The target is the sulfurtransferase-like selenium metabolism protein YedF, from Bacteroidota.

Target sequence: MQRNTLIQITKNGMGTGSEELGLQLITNYFKLLDADGRTPKIIVFYNAGVKLICENSPALEALQNLSKKGVQLLACKTCLDYFSLADKIKVGTVGSMPDIITLQADADKVINL

Starting binder sequence: GYRTLLYRFLKKYLPKKLVRRVMILFPRGVDSPYELVRRMTRYVKILKNNNDKDSKKIAKVFESFLEIIEKIIA

Predicted structure:
Amino acid sequence: MQRNTLIQITKNGMGTGSEELGLQLITNYFKLLDADGRTPKIIVFYNAGVKLICENSPALEALQNLSKKGVQLLACKTCLDYFSLADKIKVGTVGSMPDIITLQADADKVINL
Amino acid sequence: GYRTLLYRFLKKYLPKKLVRRVMILFPRGVDSPYELVRRMTRYVKILKNNNDKDSKKIAKVFESFLEIIEKIIA
């Protein structure tokens, strides 16, 4: 994976369709990404995607492992506030839309899931 | 390097939470002071258009740092 790759997570899942399947898919994606070792520089979360770094997310263990390997995790403050999750974060850093725009503009590759 | 100077400057004027957030945007490997200035200037422009307290605080501190750095590289 290119050194400055940004993965952006825009929903509590992967793809459009079944919510349950989408959540299984994104959880497995992070587990396999960690196991493969070809990791992005940063993963950003906005809209319902912010749920993945919070309490009760099935993806927490995988995201924590990625963070330990140096993958940055950044979640949208406005989105966390909307879902009342500001005090439920278990991994990552809280940022804002200016941060996301800056990261997207500076990335060598952006992957949208 | 200039990224270390930025970090030390931010630690003096911003809460630890904001410093950690901002330094995600300026990773190791930005070696040119001109590239650092370019990235900081663009970030300040975006921050000034975002209507919240943290964005305005970060922008003000960045503008102060940019004045210092521009004297050095001038």
């Amino acid at each position: 994976m290119q050194r400055n790759t940004l993965i952006q997570i825009t929903k509590n899942g992967m793809g459009t369709g079944s919510e349950e399947l989408g959540l299984q898919l994104i959880t497995n994606y992070f587990k396999l990404l960690d196991a493969d070792g070809r990791t992005p520089k940063i993963i950003v979360f906005y809209n319902a995607g912010v749920k993945l770094i919070c309490e009760n997310s099935p993806a927490l263990e995988a995201l924590q492992n990625l963070s330990k390997k140096g993958v940055q995790l950044l979640a949208c403050k406005t989105c966390l506030d909307y879902f009342s999750l500001a005090d439920k974060i278990k991994v990552g850093t809280v940022g804002s839309m200016p941060d996301i725009i800056t990261l997207q503009a500076d990335a060598d590759k952006v992957i949208n899931l | 390097g200039y990224r270390t100077l930025l970090y030390r400057f931010l630690k003096k004027y911003l809460p630890k939470k904001l410093v950690r957030r901002v330094m995600i945007l300026f990773p190791r490997g930005v070696d040119s002071p001109y590239e650092l200035v370019r990235r900081m200037t663009r970030y300040v422009k975006i921050l000034k258009n975002n209507n919240d307290k943290d964005s305005k605080k970060i922008a003000k501190v960045f503008e102060s740092f940019l004045e210092i750095i521009e004297k050095i590289i001038a």

Nothing here has been measured in a laboratory: all structures and effects on binding are computed predictions.

The binder's Tyr43 rests against target Pro98 and hydrogen-bonds to target Asp99. What happens to binding if we go with Y43T? It is predicted to weaken, so the starting sequence remains our working design. The variant has no reliable placement on the target. Threonine keeps a hydroxyl group, but is probably too short to reach Asp99 or cover Pro98 as the aromatic ring does.

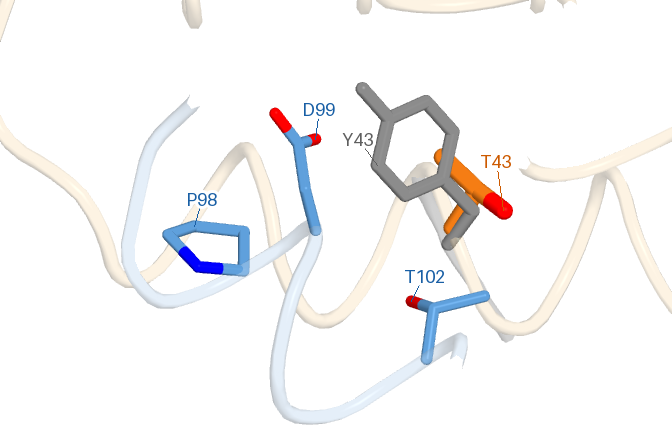
Y43T is laid onto the earlier design's pose near target Pro98, Asp99 and Thr102, with the old side chain gray, the new one orange and the target's residues blue. The close-ups each come from a single predicted structure, whose polar contacts are dashed; the text counts only contacts that most of the models share.

Arg20, in the binder's second helix, only grazes target Thr93. Does R20A make the association less stable? No, predicted stability is about the same, and the working design stays as it is. Alanine makes no lasting contact with the target, which suggests that the arginine's light touch contributes little.

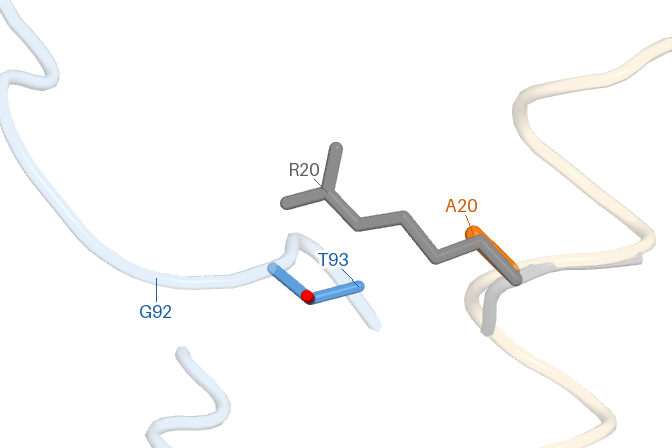
R20A is shown beside target Gly92 and Thr93.

Leu47, in the binder's third helix, leans on target Pro98. Where does the L47F variant land relative to the working design? Below it in the predictions, and without a well-defined bound arrangement. Both side chains are hydrophobic, so the likely trouble is shape: a broad, rigid ring may not fit where leucine does.

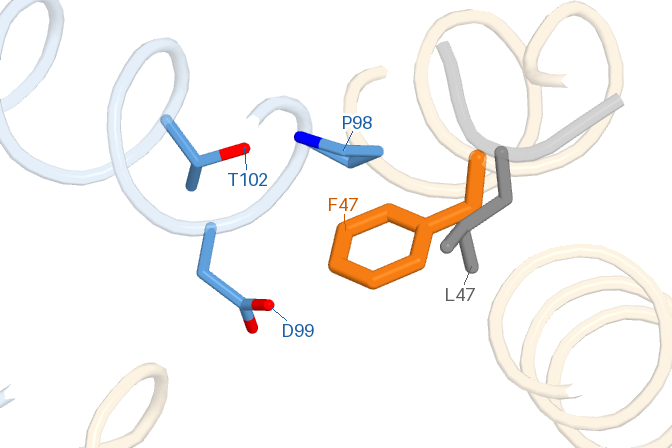
L47F is shown with target Pro98, Asp99 and Thr102.

While binder Arg20 just brushes target Thr93, Leu25 in the same helix lies against target Asp99 and Leu103. What happens to binding with R20L+L25R? Modelled binding gets weaker, and the new contacts cannot be assigned with confidence. Arginine might seem a natural partner for Asp99, but it would also bring a charge up against hydrophobic Leu103. That is a plausible cost, though Leu20 in the binder could share the blame.

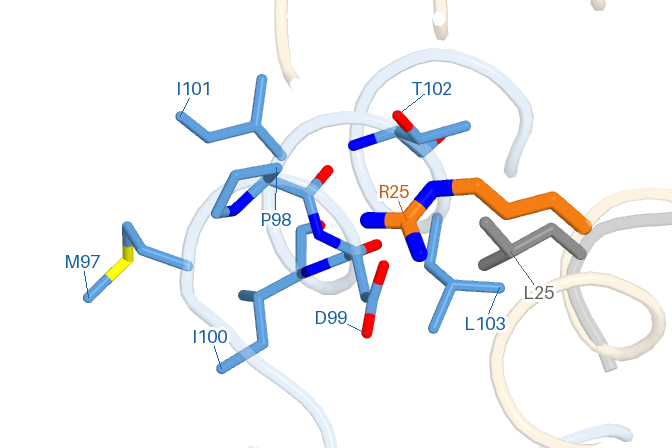
L25R is laid onto the earlier design's pose, alongside the target stretch from Met97 to Leu103.

The binder's Arg28 sits in a loop with no regular target partner, and its Arg39, in the third helix, meets target Asp106. Does R28A+R39M destabilize the association? No, computed stability hardly changes, and neither mutation is kept. Ala28 stays clear of the target, while Met39 only skims Asp106. Apparently neither arginine's charge is doing much for this interface.

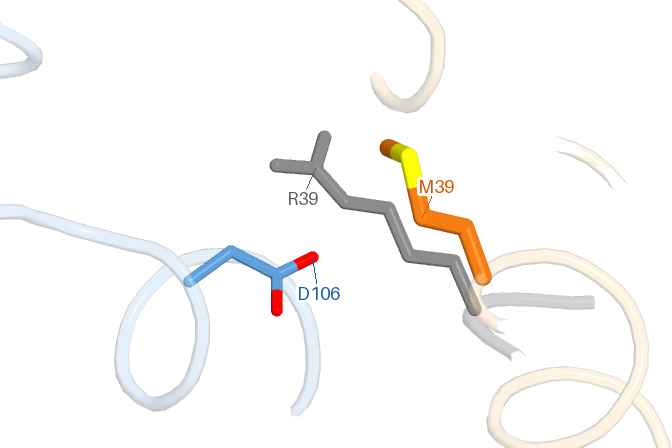
R39M is shown next to target Asp106.

Binder Arg21, in the second helix, nestles against target Gly95 and Asp99, forms a salt bridge with that aspartate and hydrogen-bonds to target Ser96. Binder Leu25 covers target Asp99 and Leu103. Where does R21H+L25W land? It is predicted to fall below the working design, with no dependable pose. Histidine is shorter than arginine and mostly uncharged, so it probably cannot maintain that polar network, and tryptophan may crowd the leucine's site. The two effects cannot be separated here.

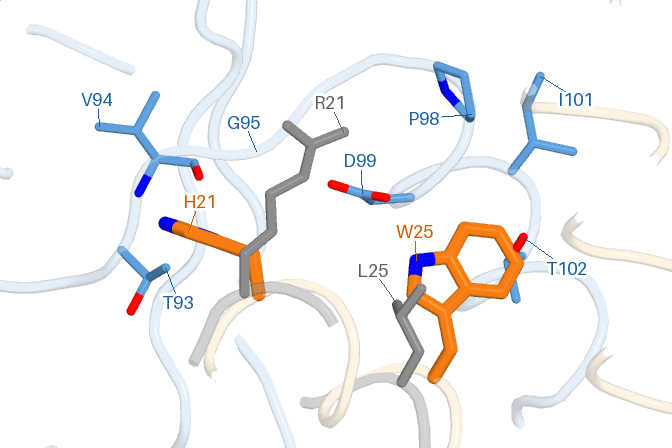
R21H+L25W is laid onto the earlier design's pose, near target residues including Gly95, Pro98, Asp99 and Thr102.

What happens to binding with R20N+L47F, which alters both the binder's faint contact with target Thr93 and its leucine against target Pro98? Binding is expected to weaken. How this variant sits on the target is uncertain. Since L47F is unfavorable alone, the simplest reading is that Asn20 fails to make up for it.

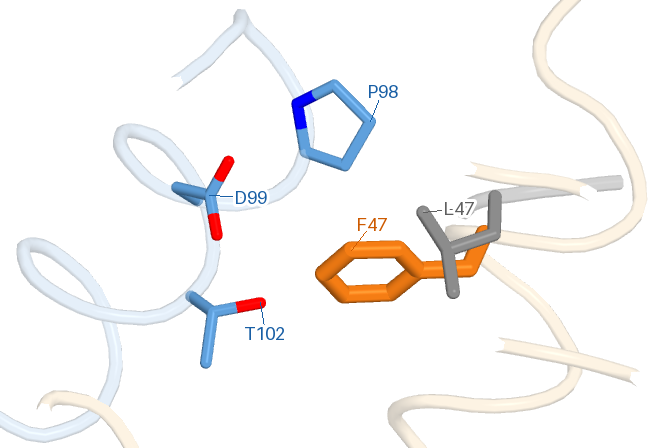
The L47F mutation of this pair appears with target Pro98, Asp99 and Thr102.

Consider again binder Leu25, against target Asp99 and Leu103, and the binder's unengaged Arg28. Does L25H+R28K make the association less stable? No, it is modelled as about equally stable, and the working design is unchanged. His25 hydrogen-bonds to Asp99 and fits against target Thr102 and Leu103, while Lys28 finds no partner. Elsewhere, binder Ile24 gains contact with Leu103, but binder Tyr43 loses its packing with target Pro98. These gains and losses may cancel.

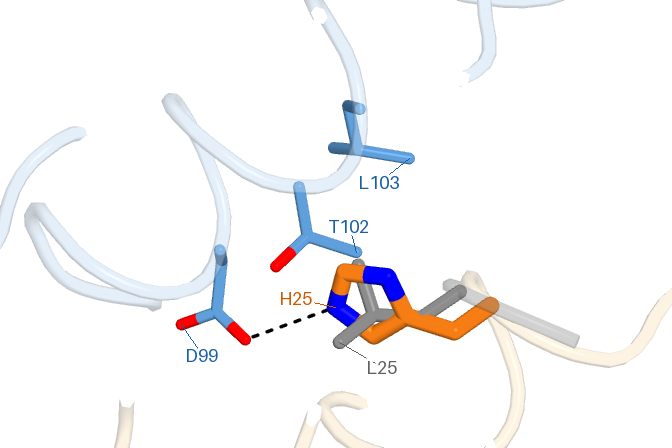
L25H is shown among target Asp99, Thr102 and Leu103.

Ile24, in the binder's second helix, lies across the target's strand residues Gln72, Leu74 and Thr93, the last of which binder Arg20 also grazes. Where does R20N+I24N land relative to the working design? The prediction puts it lower, and yields no trustworthy picture of the complex. Asparagine is close to isoleucine in size but polar, so lost hydrophobic packing at position 24 is a reasonable suspect, although that mutation is not tested alone.

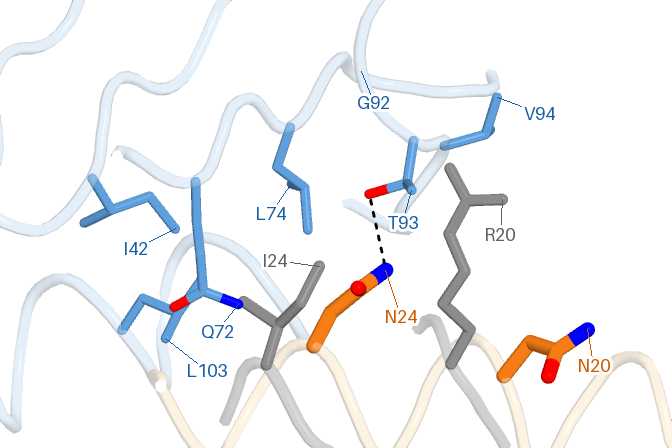
R20N+I24N is shown with target residues including Ile42, Gln72, Leu74 and Thr93.

In the binder's third helix, Arg39 touches target Asp106, and Ile46 touches target Pro98 and Ile101. What happens to binding if we go with R39K+I46M? It is predicted to improve, and this variant becomes the working design. Lys39 forms a salt bridge with Asp106, and Met46 keeps both of the isoleucine's partners. Binder Tyr43 adds packing against target Asp99, while binder Ile24 slips off target Leu74. The new charge pair, a better fit by flexible methionine, or both could explain the gain.

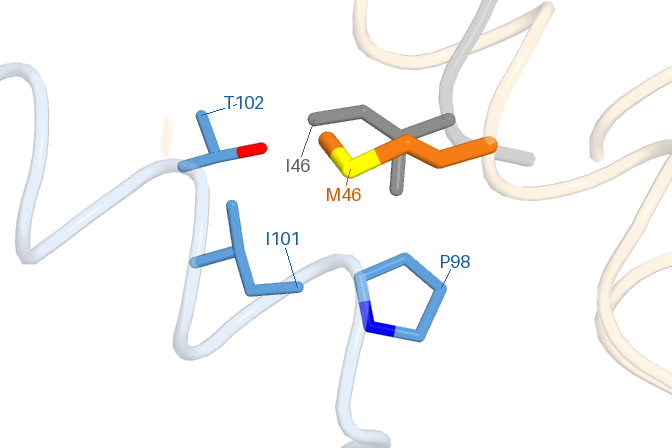
I46M is shown with target Pro98, Ile101 and Thr102.

Binder Arg21 engages target Gly95, Ser96 and Asp99, and the binder's loop residue Pro27 rests on target Lys41. Does R21S+P27E make the association less stable? Yes, much less stable by prediction, and no convincing pose emerges. Serine has neither the reach nor the charge of arginine, and removing proline may loosen the loop. Any attraction between the new glutamate and Lys41 seems unable to compensate.

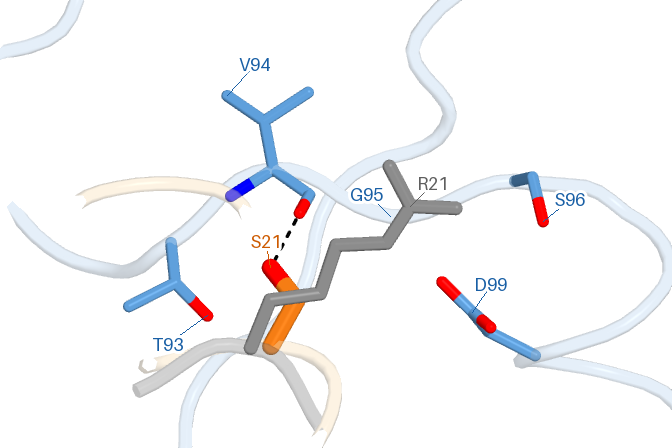
R21S is shown near target Gly95, Ser96 and Asp99.

Phe62, in the binder's fourth helix, has no persistent contact with the target. Where does F62L land relative to the working design? Above it in the predictions, so the mutation is carried forward. Leu62 does not engage the target either, although binder Ile24 regains target Leu74. The smaller side chain might let the binder's helices settle differently, but the contacts alone do not establish a cause.

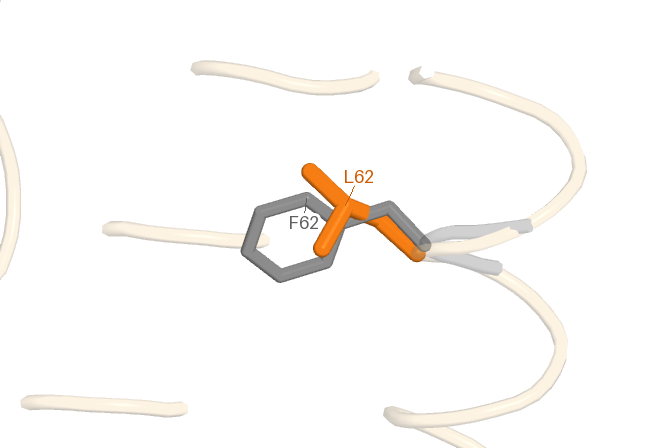
F62L is shown with no target residue close enough to draw.

In this working design, Leu25 lies against target Asp99, Thr102 and Leu103, while Lys39 touches Thr102 and forms its salt bridge with target Asp106. What happens to binding with L25Q+K39E? Computed binding gets far weaker, and the binder's position becomes uncertain. Glutamate would face a like charge at Asp106, and glutamine would give up some hydrophobic packing, so both may contribute.

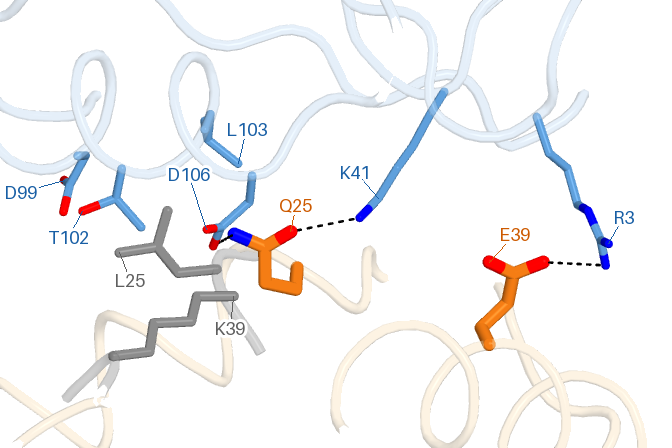
L25Q+K39E is shown with target residues including Asp99, Thr102, Leu103 and Asp106.

Binder Pro27 meets target Lys41, and binder Lys39 meets target Thr102 and Asp106. Does P27E+K39R destabilize the association? Yes, predicted stability falls. Glu27 forms no salt bridge with Lys41 and merely brushes target Gln72. Arg39 scarcely reaches Asp106, and binder Leu25 loses Thr102. As in the starting design, arginine does not make the salt bridge that lysine makes, which suggests that geometry matters along with charge. Losing the proline may also have a cost.

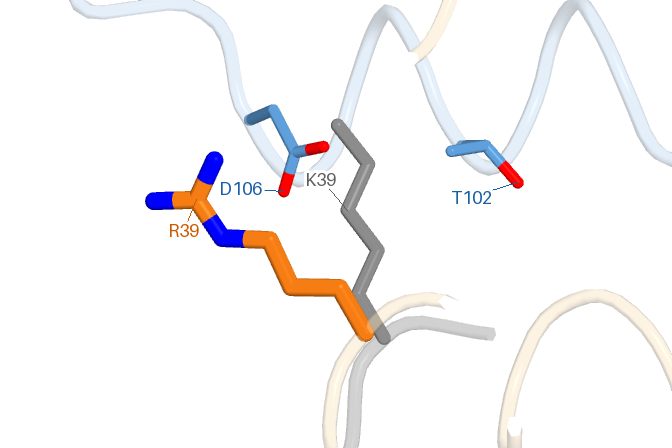
K39R is shown beside target Thr102 and Asp106.

Binder Ile24 now contacts target Leu74, Thr93 and Leu103, and its neighbor Leu25 contacts target Asp99, Thr102 and Leu103. Where does I24A+L25I land? Far below the working design, according to the prediction. Ile25 retains the leucine's partners, but Ala24 makes only glancing contact with target Ile42, Gln72, Leu74 and Leu103. Alanine is probably too small to fill this site, although a cost from the altered branching at position 25 cannot be excluded.

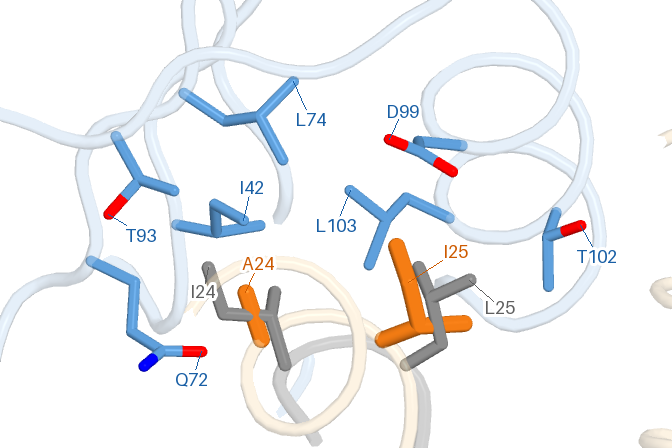
I24A+L25I is shown with target residues including Leu74, Thr93, Asp99 and Leu103.

What happens to binding with I24V+K39F, which trims the binder's isoleucine over target Leu74, Thr93 and Leu103 and replaces its lysine at target Thr102 and Asp106? It is expected to weaken sharply. There is no reliable structure from which to read contacts, but phenylalanine cannot form a salt bridge, and valine offers less surface for packing. Either loss could matter.

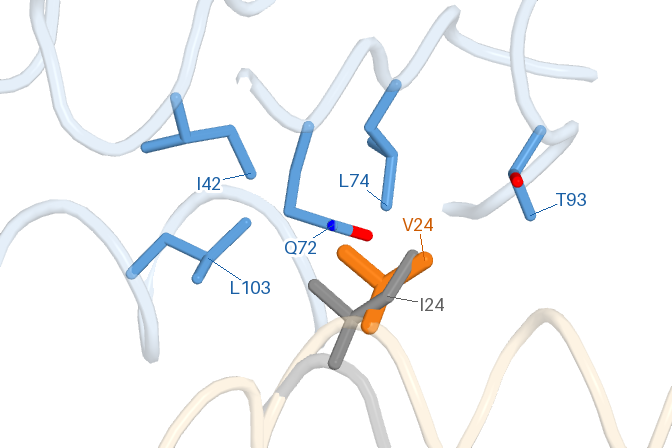
I24V is shown among target Ile42, Gln72, Leu74, Thr93 and Leu103.

Binder Arg20 lightly touches target Thr93, and Ser55, in the binder's fourth helix, lightly touches target Ser96. Does R20E+S55D make the association less stable? No, it is predicted to become far more stable, and this variant becomes the working design. Asp55 hydrogen-bonds to Ser96, while Glu20 has no lasting target contact. The binder's Asp52 and Asp54 both gain salt bridges with target Lys77, though its Ile24 loses target Leu74. The new hydrogen bond may help seat this acidic stretch beside Lys77, but the charge reversal at position 20 could contribute too.

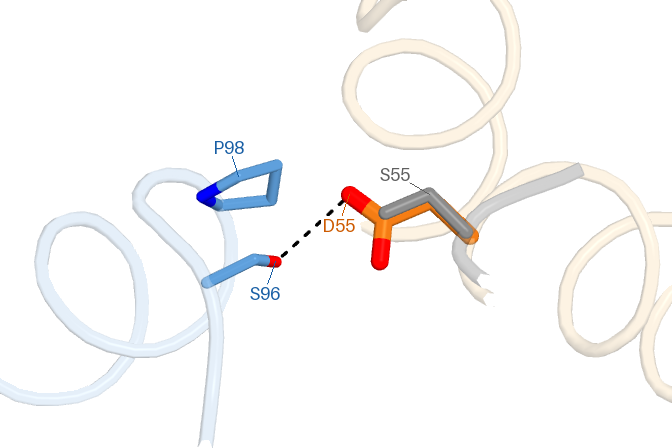
S55D is shown with target Ser96 and Pro98.

Binder Tyr43 now lies against target Pro98 and Asp99 and still hydrogen-bonds to the aspartate. Where does Y43K land relative to the working design? Far below it in predicted binding, so tyrosine stays. Lys43 forms a salt bridge with Asp99 and a hydrogen bond to the backbone of Pro98, and binder Ile24 gains target Leu74 and Leu103. However, the ring's packing against Pro98 is gone, and binder Lys39 fits less closely against target Asp106. The new contacts apparently cannot replace what the aromatic ring provides.

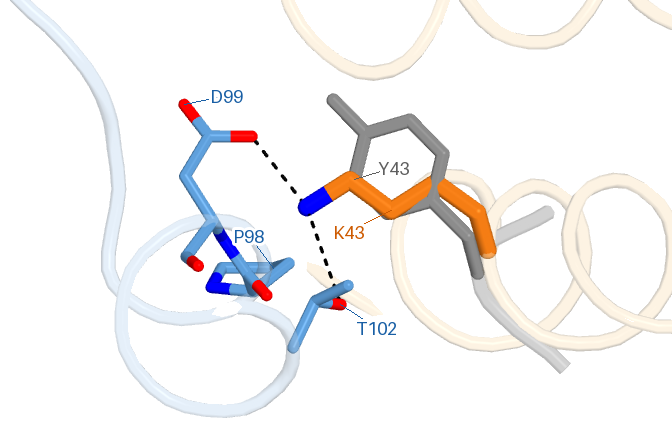
Y43K is shown with target Pro98, Asp99 and Thr102.

The best design overall carries R20E+R39K+I46M+S55D+F62L. It is predicted to bind far better than the start, and its interface is modelled with confidence.

Final binder sequence: GYRTLLYRFLKKYLPKKLVERVMILFPRGVDSPYELVRKMTRYVKMLKNNNDKDDKKIAKVLESFLEIIEKIIA

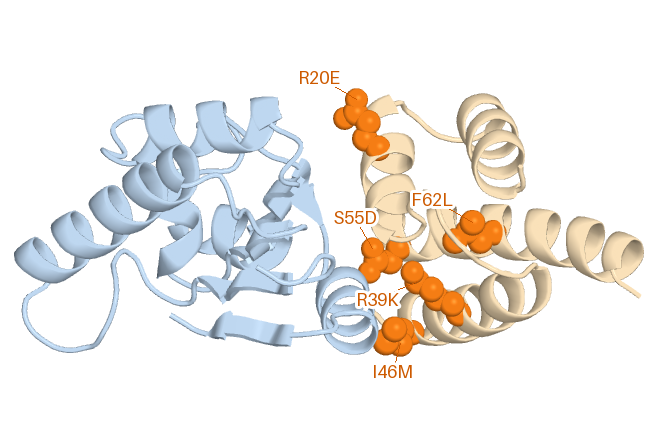
The whole final complex is shown with the target pale blue, the binder pale orange and the side chains that differ from the start as orange spheres.

What does this target want from a binder? The predictions favor hydrophobic cover for target Pro98 together with well-placed polar partners for target Asp99. The binder's Tyr43 serves both, and its Met46, Leu47 and Asn50 also gather around the proline. Binder Arg21 supplies a long, positive side chain that links Asp99 with target Ser96. Nearby, medium-sized hydrophobic residues suit binder positions 24 and 25, with isoleucine on the target's strands and leucine against its helix, though histidine appears tolerated at 25.

Around this center, the predictions favor complementary charges and hydrogen bonds: binder Lys39 with target Asp106, binder Asp52 and Asp54 with target Lys77, and binder Asp55 with target Ser96. Lys39 arrives together with Met46, and Asp55 with Glu20, so the evidence supports them as pairs. Leucine at binder position 62 is favored on its own, despite making no steady contact with the target.

The clearest things to avoid are trading the binder's Tyr43 for threonine or lysine and enlarging its Leu47 to phenylalanine. Paired mutations also argue, less directly, against shortening Arg21, making Ile24 smaller or polar, replacing Pro27 with glutamate, putting arginine, tryptophan or glutamine at 25, and putting an acidic or aromatic residue at 39. A charge that matches the target is no guarantee of better predicted binding when it displaces a side chain that already packs well.